Mutating a minibinder against a Runella lipocalin-like protein

The target is a lipocalin-like domain-containing protein from Runella.

Target sequence: MKNVVWIFFLVLGIFSCKEKQLTPEEIQPLVGRWKLNAIEPAGDVKKWESVASKDGYVFEIRYDGVILDANGLPACCVPSYLVYQGNKFTIEPKEKLAPNPSCALVLCMACDTWYLELENGQLITNACNSGGRNRFTKL

Starting binder sequence: DFVEKLEELVSRYNARYYYRRIGGDIVVFYIEVGDHVIKFIDYDYRDDPPSDEEYERLVEKFLERIERALRALAAQ

A model of the two together, with the target as the first chain:
């Protein structure tokens, strides 16, 4: 009984300490090209504000989680991790990344994590628990 | 506070800036010097602000990076 409790406690501790790692298959619903259609700015009043189609920027999530810009080149300010449904996906490029000349004069505030969810087929994003959220339509 | 310090910095390099919110959580500062544009991607921290000390440290670190870029462009 004492040894069984000890073994049970170890198993619980191991599972409780392990962070579930997402696979490329598990992030498949996020993969694709996404166009901004609304923002929820940070602040005291939380409301979605529509973004006109001509003004919505586009990005792409690749099968391996790499973030690409509208032209299919690596985006300038990208995370190392995605969190989806409370679980972490580590972005490790599976293909060599082409350089993006548009990033030459870009300075990024450090942000290693994007929080992503799907709601009715639309992507909701938030970077590093900053204020505000973004909503995208899949292209 | 960051904006006031940025205004002082850009004036020393004959540069100017503007900013745009491009997402709910993201603001971009565009710093124009000569025919170059430096883009600084910043986050809106209003919902989870850092401490005053942490914020001041971030501001100093970022102004130093912006100034290094301005000096590099001015040397061309």
């Amino acid at each position: 009984m004492k040894n069984v409790v000890w073994i049970f406690f170890l198993v619980l501790g191991i599972f409780s300490c392990k962070e579930k790692q997402l696979t490329p298959e598990e992030i498949q619903p996020l993969v694709g090209r996404w166009k901004l259609n609304a923002i929820e700015p940070a602040g005291d009043v939380k409301k979605w504000e529509s973004v006109a189609s001509k003004d919505g920027y586009v990005f792409e999530i690749r099968y391996d989680g790499v973030i690409l810009d509208a032209n299919g080149l690596p985006a300038c300010c990208v995370p190392s991790y995605l969190v989806y449904q409370g679980n972490k996906f580590t972005i490790e490029p599976k293909e060599k990344l082409a350089p993006n000349p548009s990033c030459a004069l870009v300075l990024c505030m450090a942000c290693d994590t994007w929080y992503l969810e799907l709601e009715n087929g639309q992507l909701i994003t938030n970077a590093c628990n900053s204020g505000g959220r973004n909503r995208f339509t899949k292209l | 506070d960051f904006v006031e310090k940025l205004e002082e910095l850009v004036s020393r390099y004959n540069a100017r800036y503007y900013y745009r919110r491009i997402g709910g959580d993201i603001v971009v500062f565009y710093i124009e010097v000569g025919d170059h544009v430096i883009k600084f991607i910043d986050y809106d921290y209003r919902d989870d602000p850092p401490s005053d000390e942490e914020y001041e440290r971030l501001v100093e670190k970022f102004l130093e990076r912006i100034e290094r870029a301005l000096r590099a462009l001015a040397a061309q």

Nothing here was measured: every structure and outcome comes from a computational prediction.

Round 1 applies G23Q/D44R to the starting binder, the first parent, and the variant ranks far worse. In the parent, binder Gly23 grazes target Ile39 and Asn134, while binder Asp44 rests against target Ala42 and shares a backbone hydrogen bond with Gly131. The variant cannot be placed reliably on the target, so its contacts are unknown. Losing a flexible glycine or reversing a charge could each disturb these binder loops. Both mutations are dropped.

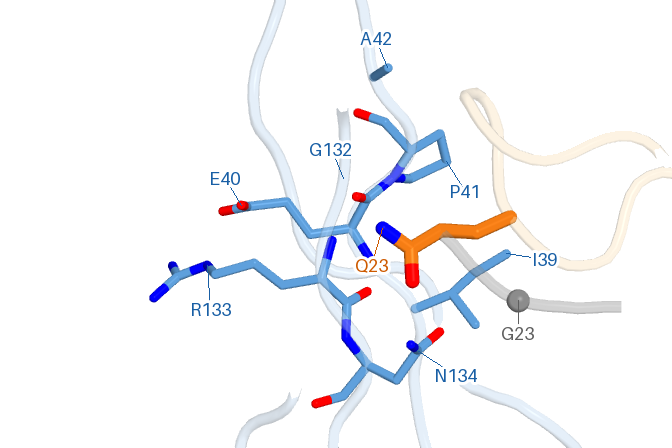
G23Q, laid onto the parent's pose near target Ile39, Ala42 and Asn134, with the old side chain in gray, the new one in orange and target residues in blue. Each close-up shows one of several predicted models, with close polar atoms joined by dashes; a bond that most other predictions lack is treated as absent in the text.

Round 2 tries K39Y/Y43V, which leaves the ranking about the same. Both positions lie in the binder's third strand. Tyr39 keeps the backbone hydrogen bonds that Lys39 makes with target Leu105 and Leu107, as expected for bonds that need no particular side chain. The smaller Val43 still touches target Met109 but loses Cys111 and Ala127. New contacts from binder Arg21 to target Pro41 and binder Tyr45 to target Cys128 may compensate. The parent stays.

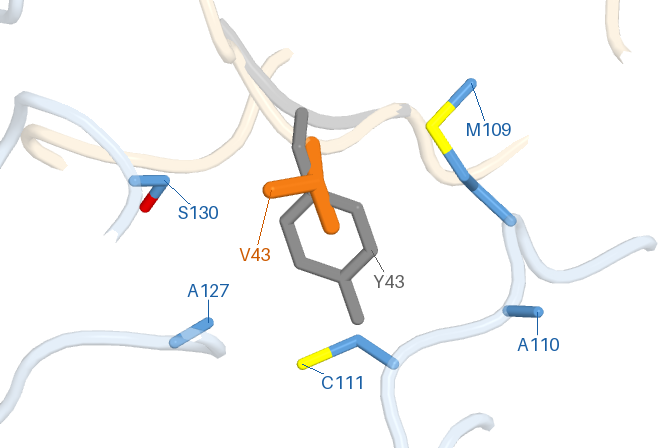
Y43V beside target Met109, Cys111 and Ala127.

In round 3, D42Y brings a predicted gain. Binder Asp42, also in the third strand, only brushes target Met109, whereas Tyr42 lies against it. An aromatic ring is a better partner than a carboxylate for methionine's nonpolar, sulfur-containing side chain, which plausibly explains the result. Binder Arg21 also picks up target Pro41. This variant becomes the parent.

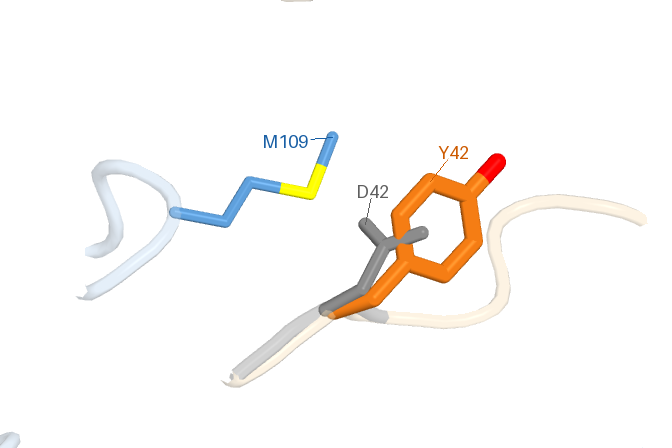
D42Y next to target Met109.

With I26E/Y43Q in round 4, the binder is much less likely to bind, by the model. Position 26, in its second strand, has no lasting contact with the target as either residue. Gln43 forms a backbone hydrogen bond with target Met109 but gives up the tyrosine's packing against Met109, Cys111 and Ala127. Binder Asp44 and Tyr45 also lose their links to target Gly131 and Ser130, respectively. A polar amide may suit this nonpolar patch less well than tyrosine or valine, although the two mutations are not separated. Neither is kept.

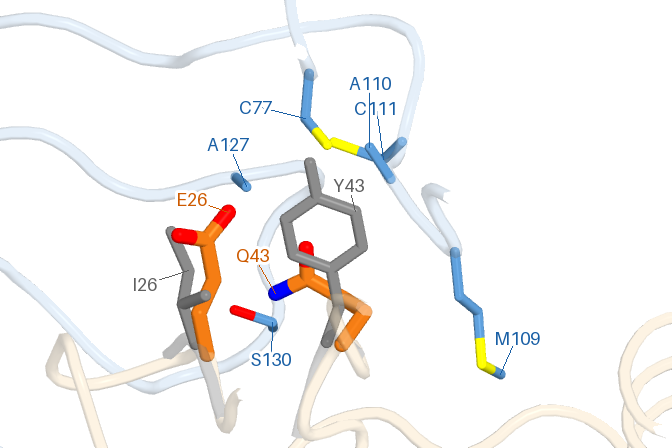
Y43Q and I26E, with target Met109, Cys111, Ala127 and Ser130.

Round 5 combines G24A/F40L/D47H and is computed to be favorable. In a binder loop, Ala24 loses the glycine's backbone hydrogen bond with target Ala42, keeps the one to Asn134 and settles against Gly132. Leu40 retains target Leu107 but no longer reaches Met109. His47 gives up the aspartate's contacts, including a salt bridge with target Lys46.

Meanwhile, binder Tyr43 gains a backbone hydrogen bond with target Met109 and contacts with Ala110 and Cys128, while binder Arg21 and Asp25 lose some of theirs. The binder may be seated better overall, but no single mutation can be credited. All three pass into the new parent.

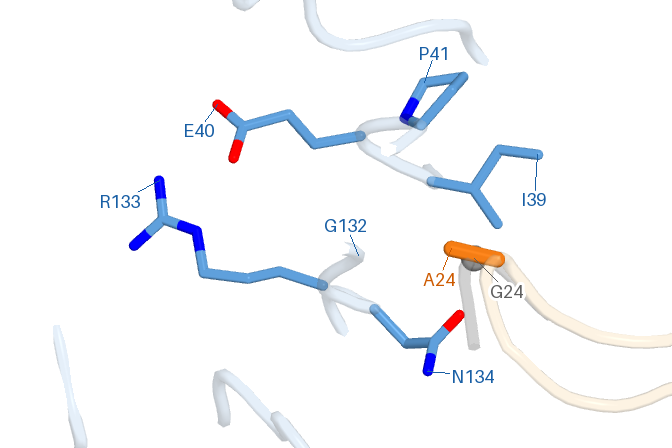
G24A near target Gly132, Arg133 and Asn134.

F62Y/L73Y, in round 6, gives a large predicted loss. Both sites are on the binder's second helix. Phe62 covers target Leu107, Cys108 and Met109; Tyr62 adds a hydrogen bond to the Cys108 backbone but lets go of Leu107. Tyr73 newly reaches target Leu105, yet binder Tyr43, Tyr55 and Val59 all lose their packing with Met109. Accommodating the hydroxyl or the bulkier residue at 73 may shift the helix, at a cost the new contacts do not repay. The parent is unchanged.

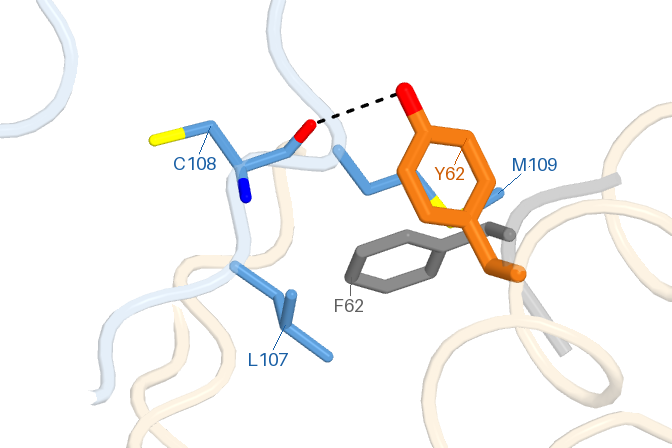
F62Y beside target Leu107, Cys108 and Met109.

Round 7 introduces D48W/R65M, and the result ranks far below the parent. Binder loop residue Asp48 touches target Asn129, while Trp48 lies against Ala110, Cys111 and Cys128. On the helix, Met65 meets target Leu107 but cannot make the arginine's hydrogen bond to the Cys108 backbone. Binder Tyr43 loses target Met109, and both Tyr43 and Tyr45 lose Cys128. The tryptophan may displace these tyrosines, so that its bulk merely replaces existing packing. The pair is discarded.

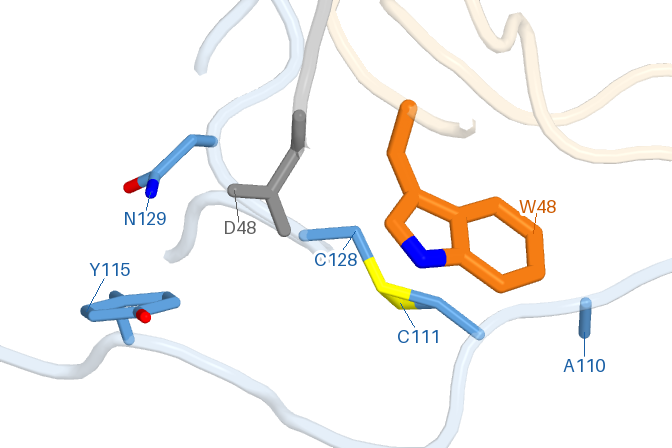
D48W with target Ala110, Cys111, Cys128 and Asn129.

Round 8 makes I26E/K39L, and the variant ranks better. Binder Glu26 now hydrogen-bonds to target Asn134. Its neighbor Asp25 releases Asn134 and instead engages Ser130 and the backbones of Gly131 and Gly132, a loop whose exposed polar groups suit a carboxylate. Leu39 preserves the strand's backbone bonds and offers target Val106 a nonpolar partner, though binder Ile41 loses Val106 and Tyr43 loses its backbone bond with Met109.

Either mutation could drive the gain. I26E was also part of the round 4 loss, which now points more toward Y43Q, bearing in mind that the parent differed. Both mutations are carried forward.

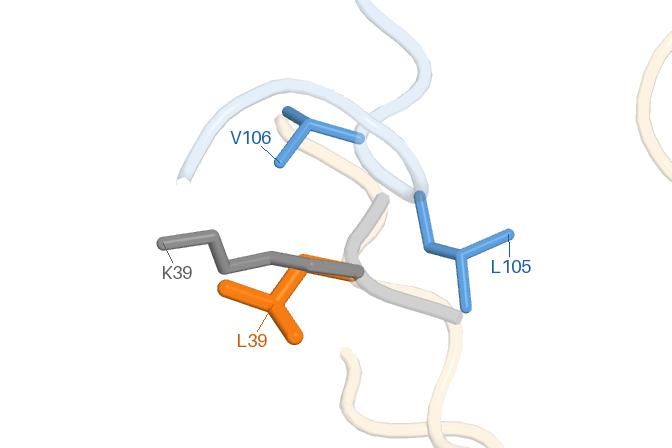
K39L next to target Leu105 and Val106.

Round 9 tests I38L/E60R, with no clear predicted change. In the binder's third strand, Leu38 keeps the isoleucine's contact with target Leu107 and extends to Leu105. Helix position 60 stays clear of the target with either charge. One more nonpolar contact does not necessarily improve a design, and the parent stands.

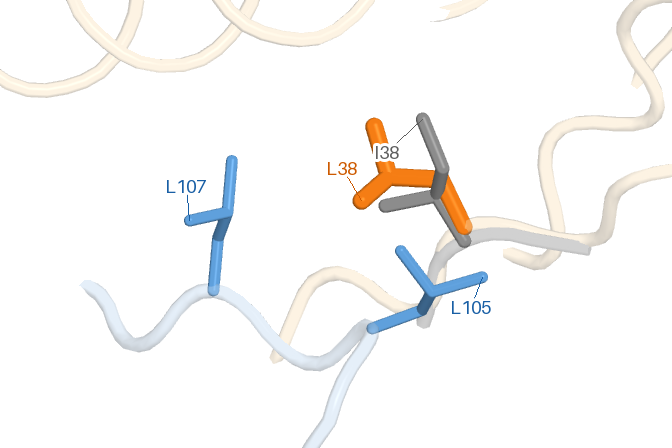
I38L beside target Leu105 and Leu107.

For E4R/F62Q in round 10, the computed effect is strongly unfavorable. Position 4, on the binder's first helix, is away from the interface before and after. Gln62 holds only target Met109, abandoning Leu107 and Cys108, although binder Arg65 now touches Leu107. Binder Tyr43 loses target Met109, and Asp25 loses its bond to target Gly131. Replacing a broad nonpolar ring with an amide is the likelier cause, though E4R is not tested alone. Both are set aside.

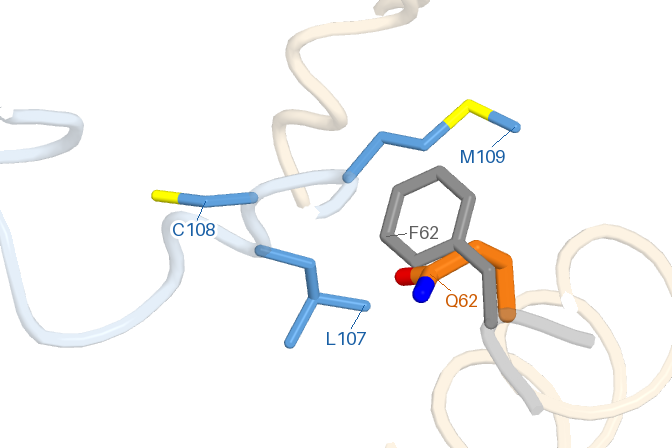
F62Q with target Leu107, Cys108 and Met109.

Round 11 pairs L40F/Y55M and ranks much worse. In the parent, binder Leu40 touches target Leu107, and Tyr55, on the second helix, touches target Met109. No dependable binding arrangement is predicted for the variant. Phenylalanine occupied position 40 in the starting binder, so suspicion leans toward losing the ring at 55, but Phe40 might also fit poorly among the later mutations. The parent is retained.

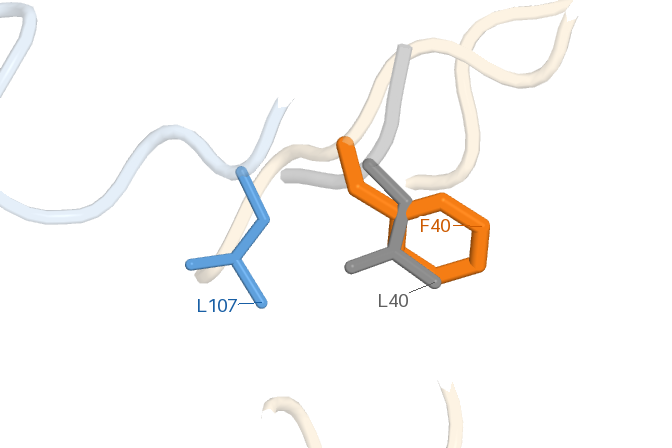
L40F near target Leu107.

The round 12 variant, F62I/R65F, is far less likely to bind, according to the model. Binder Ile62 reaches only target Met109. Phe65 covers target Leu107 but forfeits the hydrogen bond to Cys108. Binder Ile41 and Leu58 gain contacts, while Tyr43 again loses target Met109 and Asp25 loses target Gly131. Nonpolar character alone seems insufficient here: all three replacements of Phe62 lose its contact with Leu107, and both replacements of Arg65 lose its hydrogen bond, though each came with a second mutation. These two are not kept.

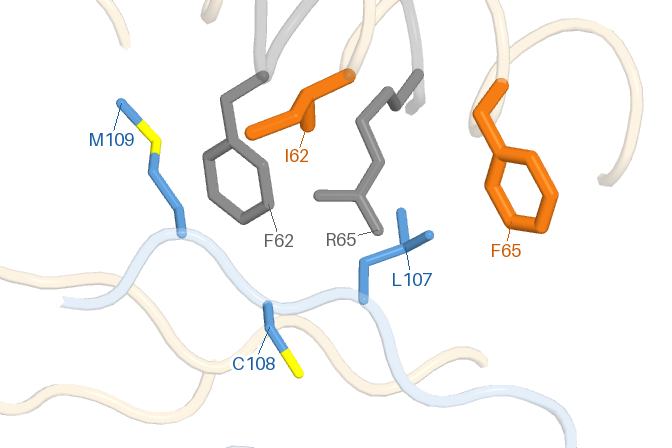
F62I and R65F beside target Leu107, Cys108 and Met109.

D25N/I41V/L58M, in round 13, ranks level with the parent. Binder Asn25 stays against target Ser130 and keeps the hydrogen bond to Gly132, but drops those to Ser130 and Gly131. Val41 reproduces the isoleucine's contact with target Cys77 and its backbone bonds with Leu107 and Met109. On the helix, Met58 sits more firmly against target Met109 than the leucine does, and binder Ala24 gains target Ile39. Small gains and losses may cancel, and the parent remains.

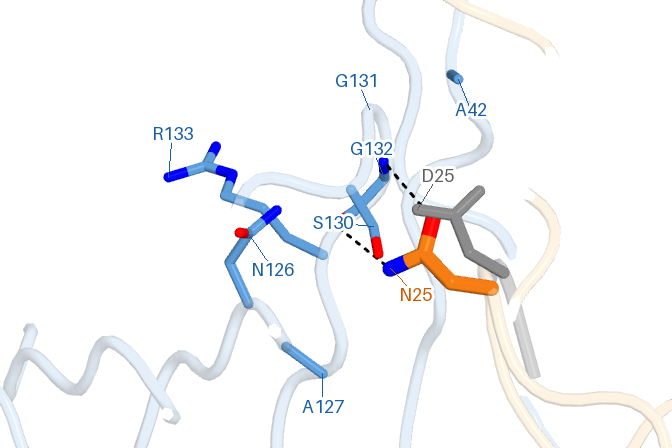
D25N near target Ser130, Gly131 and Gly132.

Round 14 brings R21M/L39V and a predicted loss. Arg21, in the binder's first strand, lightly touches target Ile39, a contact that Met21 does not maintain. Binder Val39 keeps the same backbone bonds and the same partner, target Val106, as the leucine. The contacts do little to explain this result, and neither mutation is adopted.

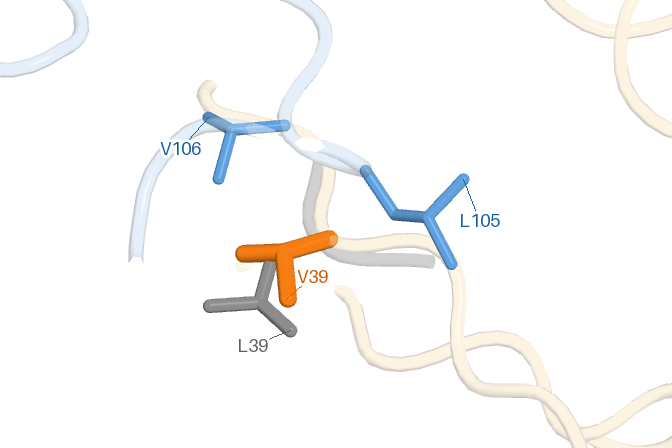
L39V next to target Leu105 and Val106.

In round 15, I38L by itself is computed to be roughly neutral. Binder Leu38 again spans target Leu105 and Leu107, and binder Leu73 also meets Leu105. Isoleucine and leucine thus look interchangeable here, which suggests that E60R had little effect in round 9. The parent keeps Ile38.

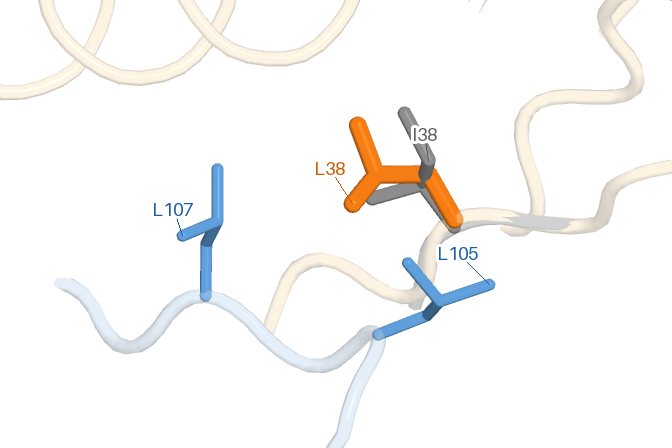
I38L with target Leu105 and Leu107.

Round 16 applies R21L/D25E/A69R, for a steep predicted loss. Binder Leu21 loses the arginine's light contact with target Ile39. The longer Glu25 still hydrogen-bonds to target Ser130 and Gly132 but not Gly131, and neighboring Ala24 loses target Arg133. On the helix, Arg69 brings a long, charged side chain against the nonpolar target Leu107. Any of these could matter. Asn25 lacked the Gly131 bond without a net penalty, so that loss alone is an unlikely explanation, whereas both variants lacking Arg21 rank worse. All three are dropped.

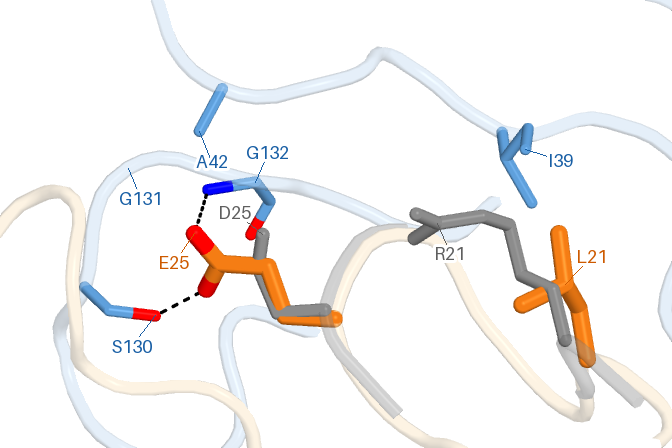
D25E and R21L, with target Ile39, Ser130, Gly131 and Gly132.

Y45R/L73E, in round 17, is computed to be highly unfavorable. Binder loop residue Tyr45 lies against target Met109, Cys128 and Ser130 and hydrogen-bonds to the Ala110 backbone; Arg45 sustains none of this. Glu73 loses the leucine's faint contact with target Leu105, and binder Asp25 loses its bond to target Gly131. Removing the well-connected tyrosine is probably the larger cost, though it is not isolated. The parent is kept.

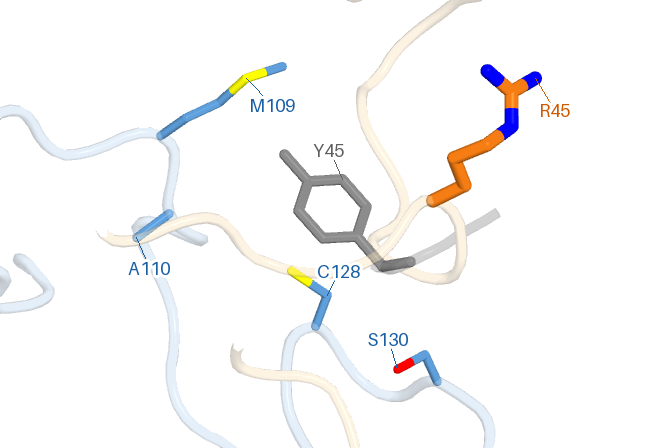
Y45R beside target Met109, Ala110, Cys128 and Ser130.

The best design is the round 8 variant, carrying G24A/I26E/K39L/F40L/D42Y/D47H. It ranks far better than the starting binder, and its interface is predicted with confidence.

Final binder sequence: DFVEKLEELVSRYNARYYYRRIGADEVVFYIEVGDHVILLIYYDYRHDPPSDEEYERLVEKFLERIERALRALAAQ

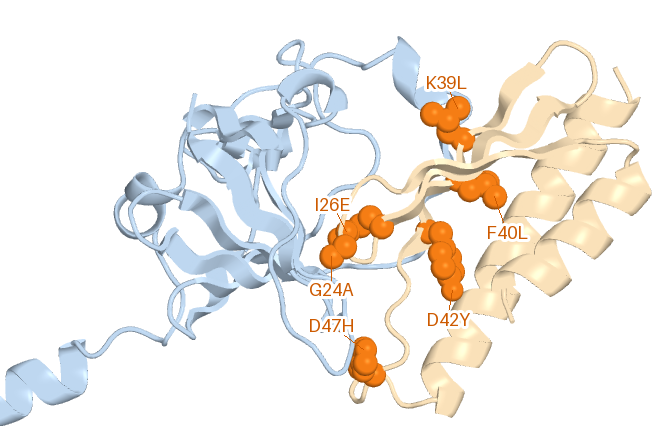
The whole final complex, with the target in pale blue, the binder in pale orange and the side chains that differ from the start as orange spheres.

For this target, the predictions favor a binder strand that pairs with the backbone of target Leu105, Leu107 and Met109 through binder positions 39 and 41. Aliphatic side chains at 38 to 41, helped by Ile66, suit the surface formed by target Val106, Leu107 and Cys77. Around target Met109 they favor aromatic rings: binder Tyr42, Tyr43, Tyr45, Tyr55 and Phe62. Tyr42 has the most direct support, since it was tested alone, and valine at 43 was tolerated in one combination.

The preferred polar contacts run from binder Arg65 to the target's Cys108 backbone, from a short polar residue at 25 to the target loop spanning Ser130 to Gly132, and from Ala24's backbone and Glu26 to target Asn134. The predictions argue against replacing binder Phe62, Arg65, Tyr45 or Tyr55, putting glutamine at 43 or a bulky ring at 48, and disturbing Arg21, Gly23 or Asp44, although each of these warnings rests on combined mutations. Above all, they disfavor new contacts that come at the expense of the packing around target Leu107 and Met109.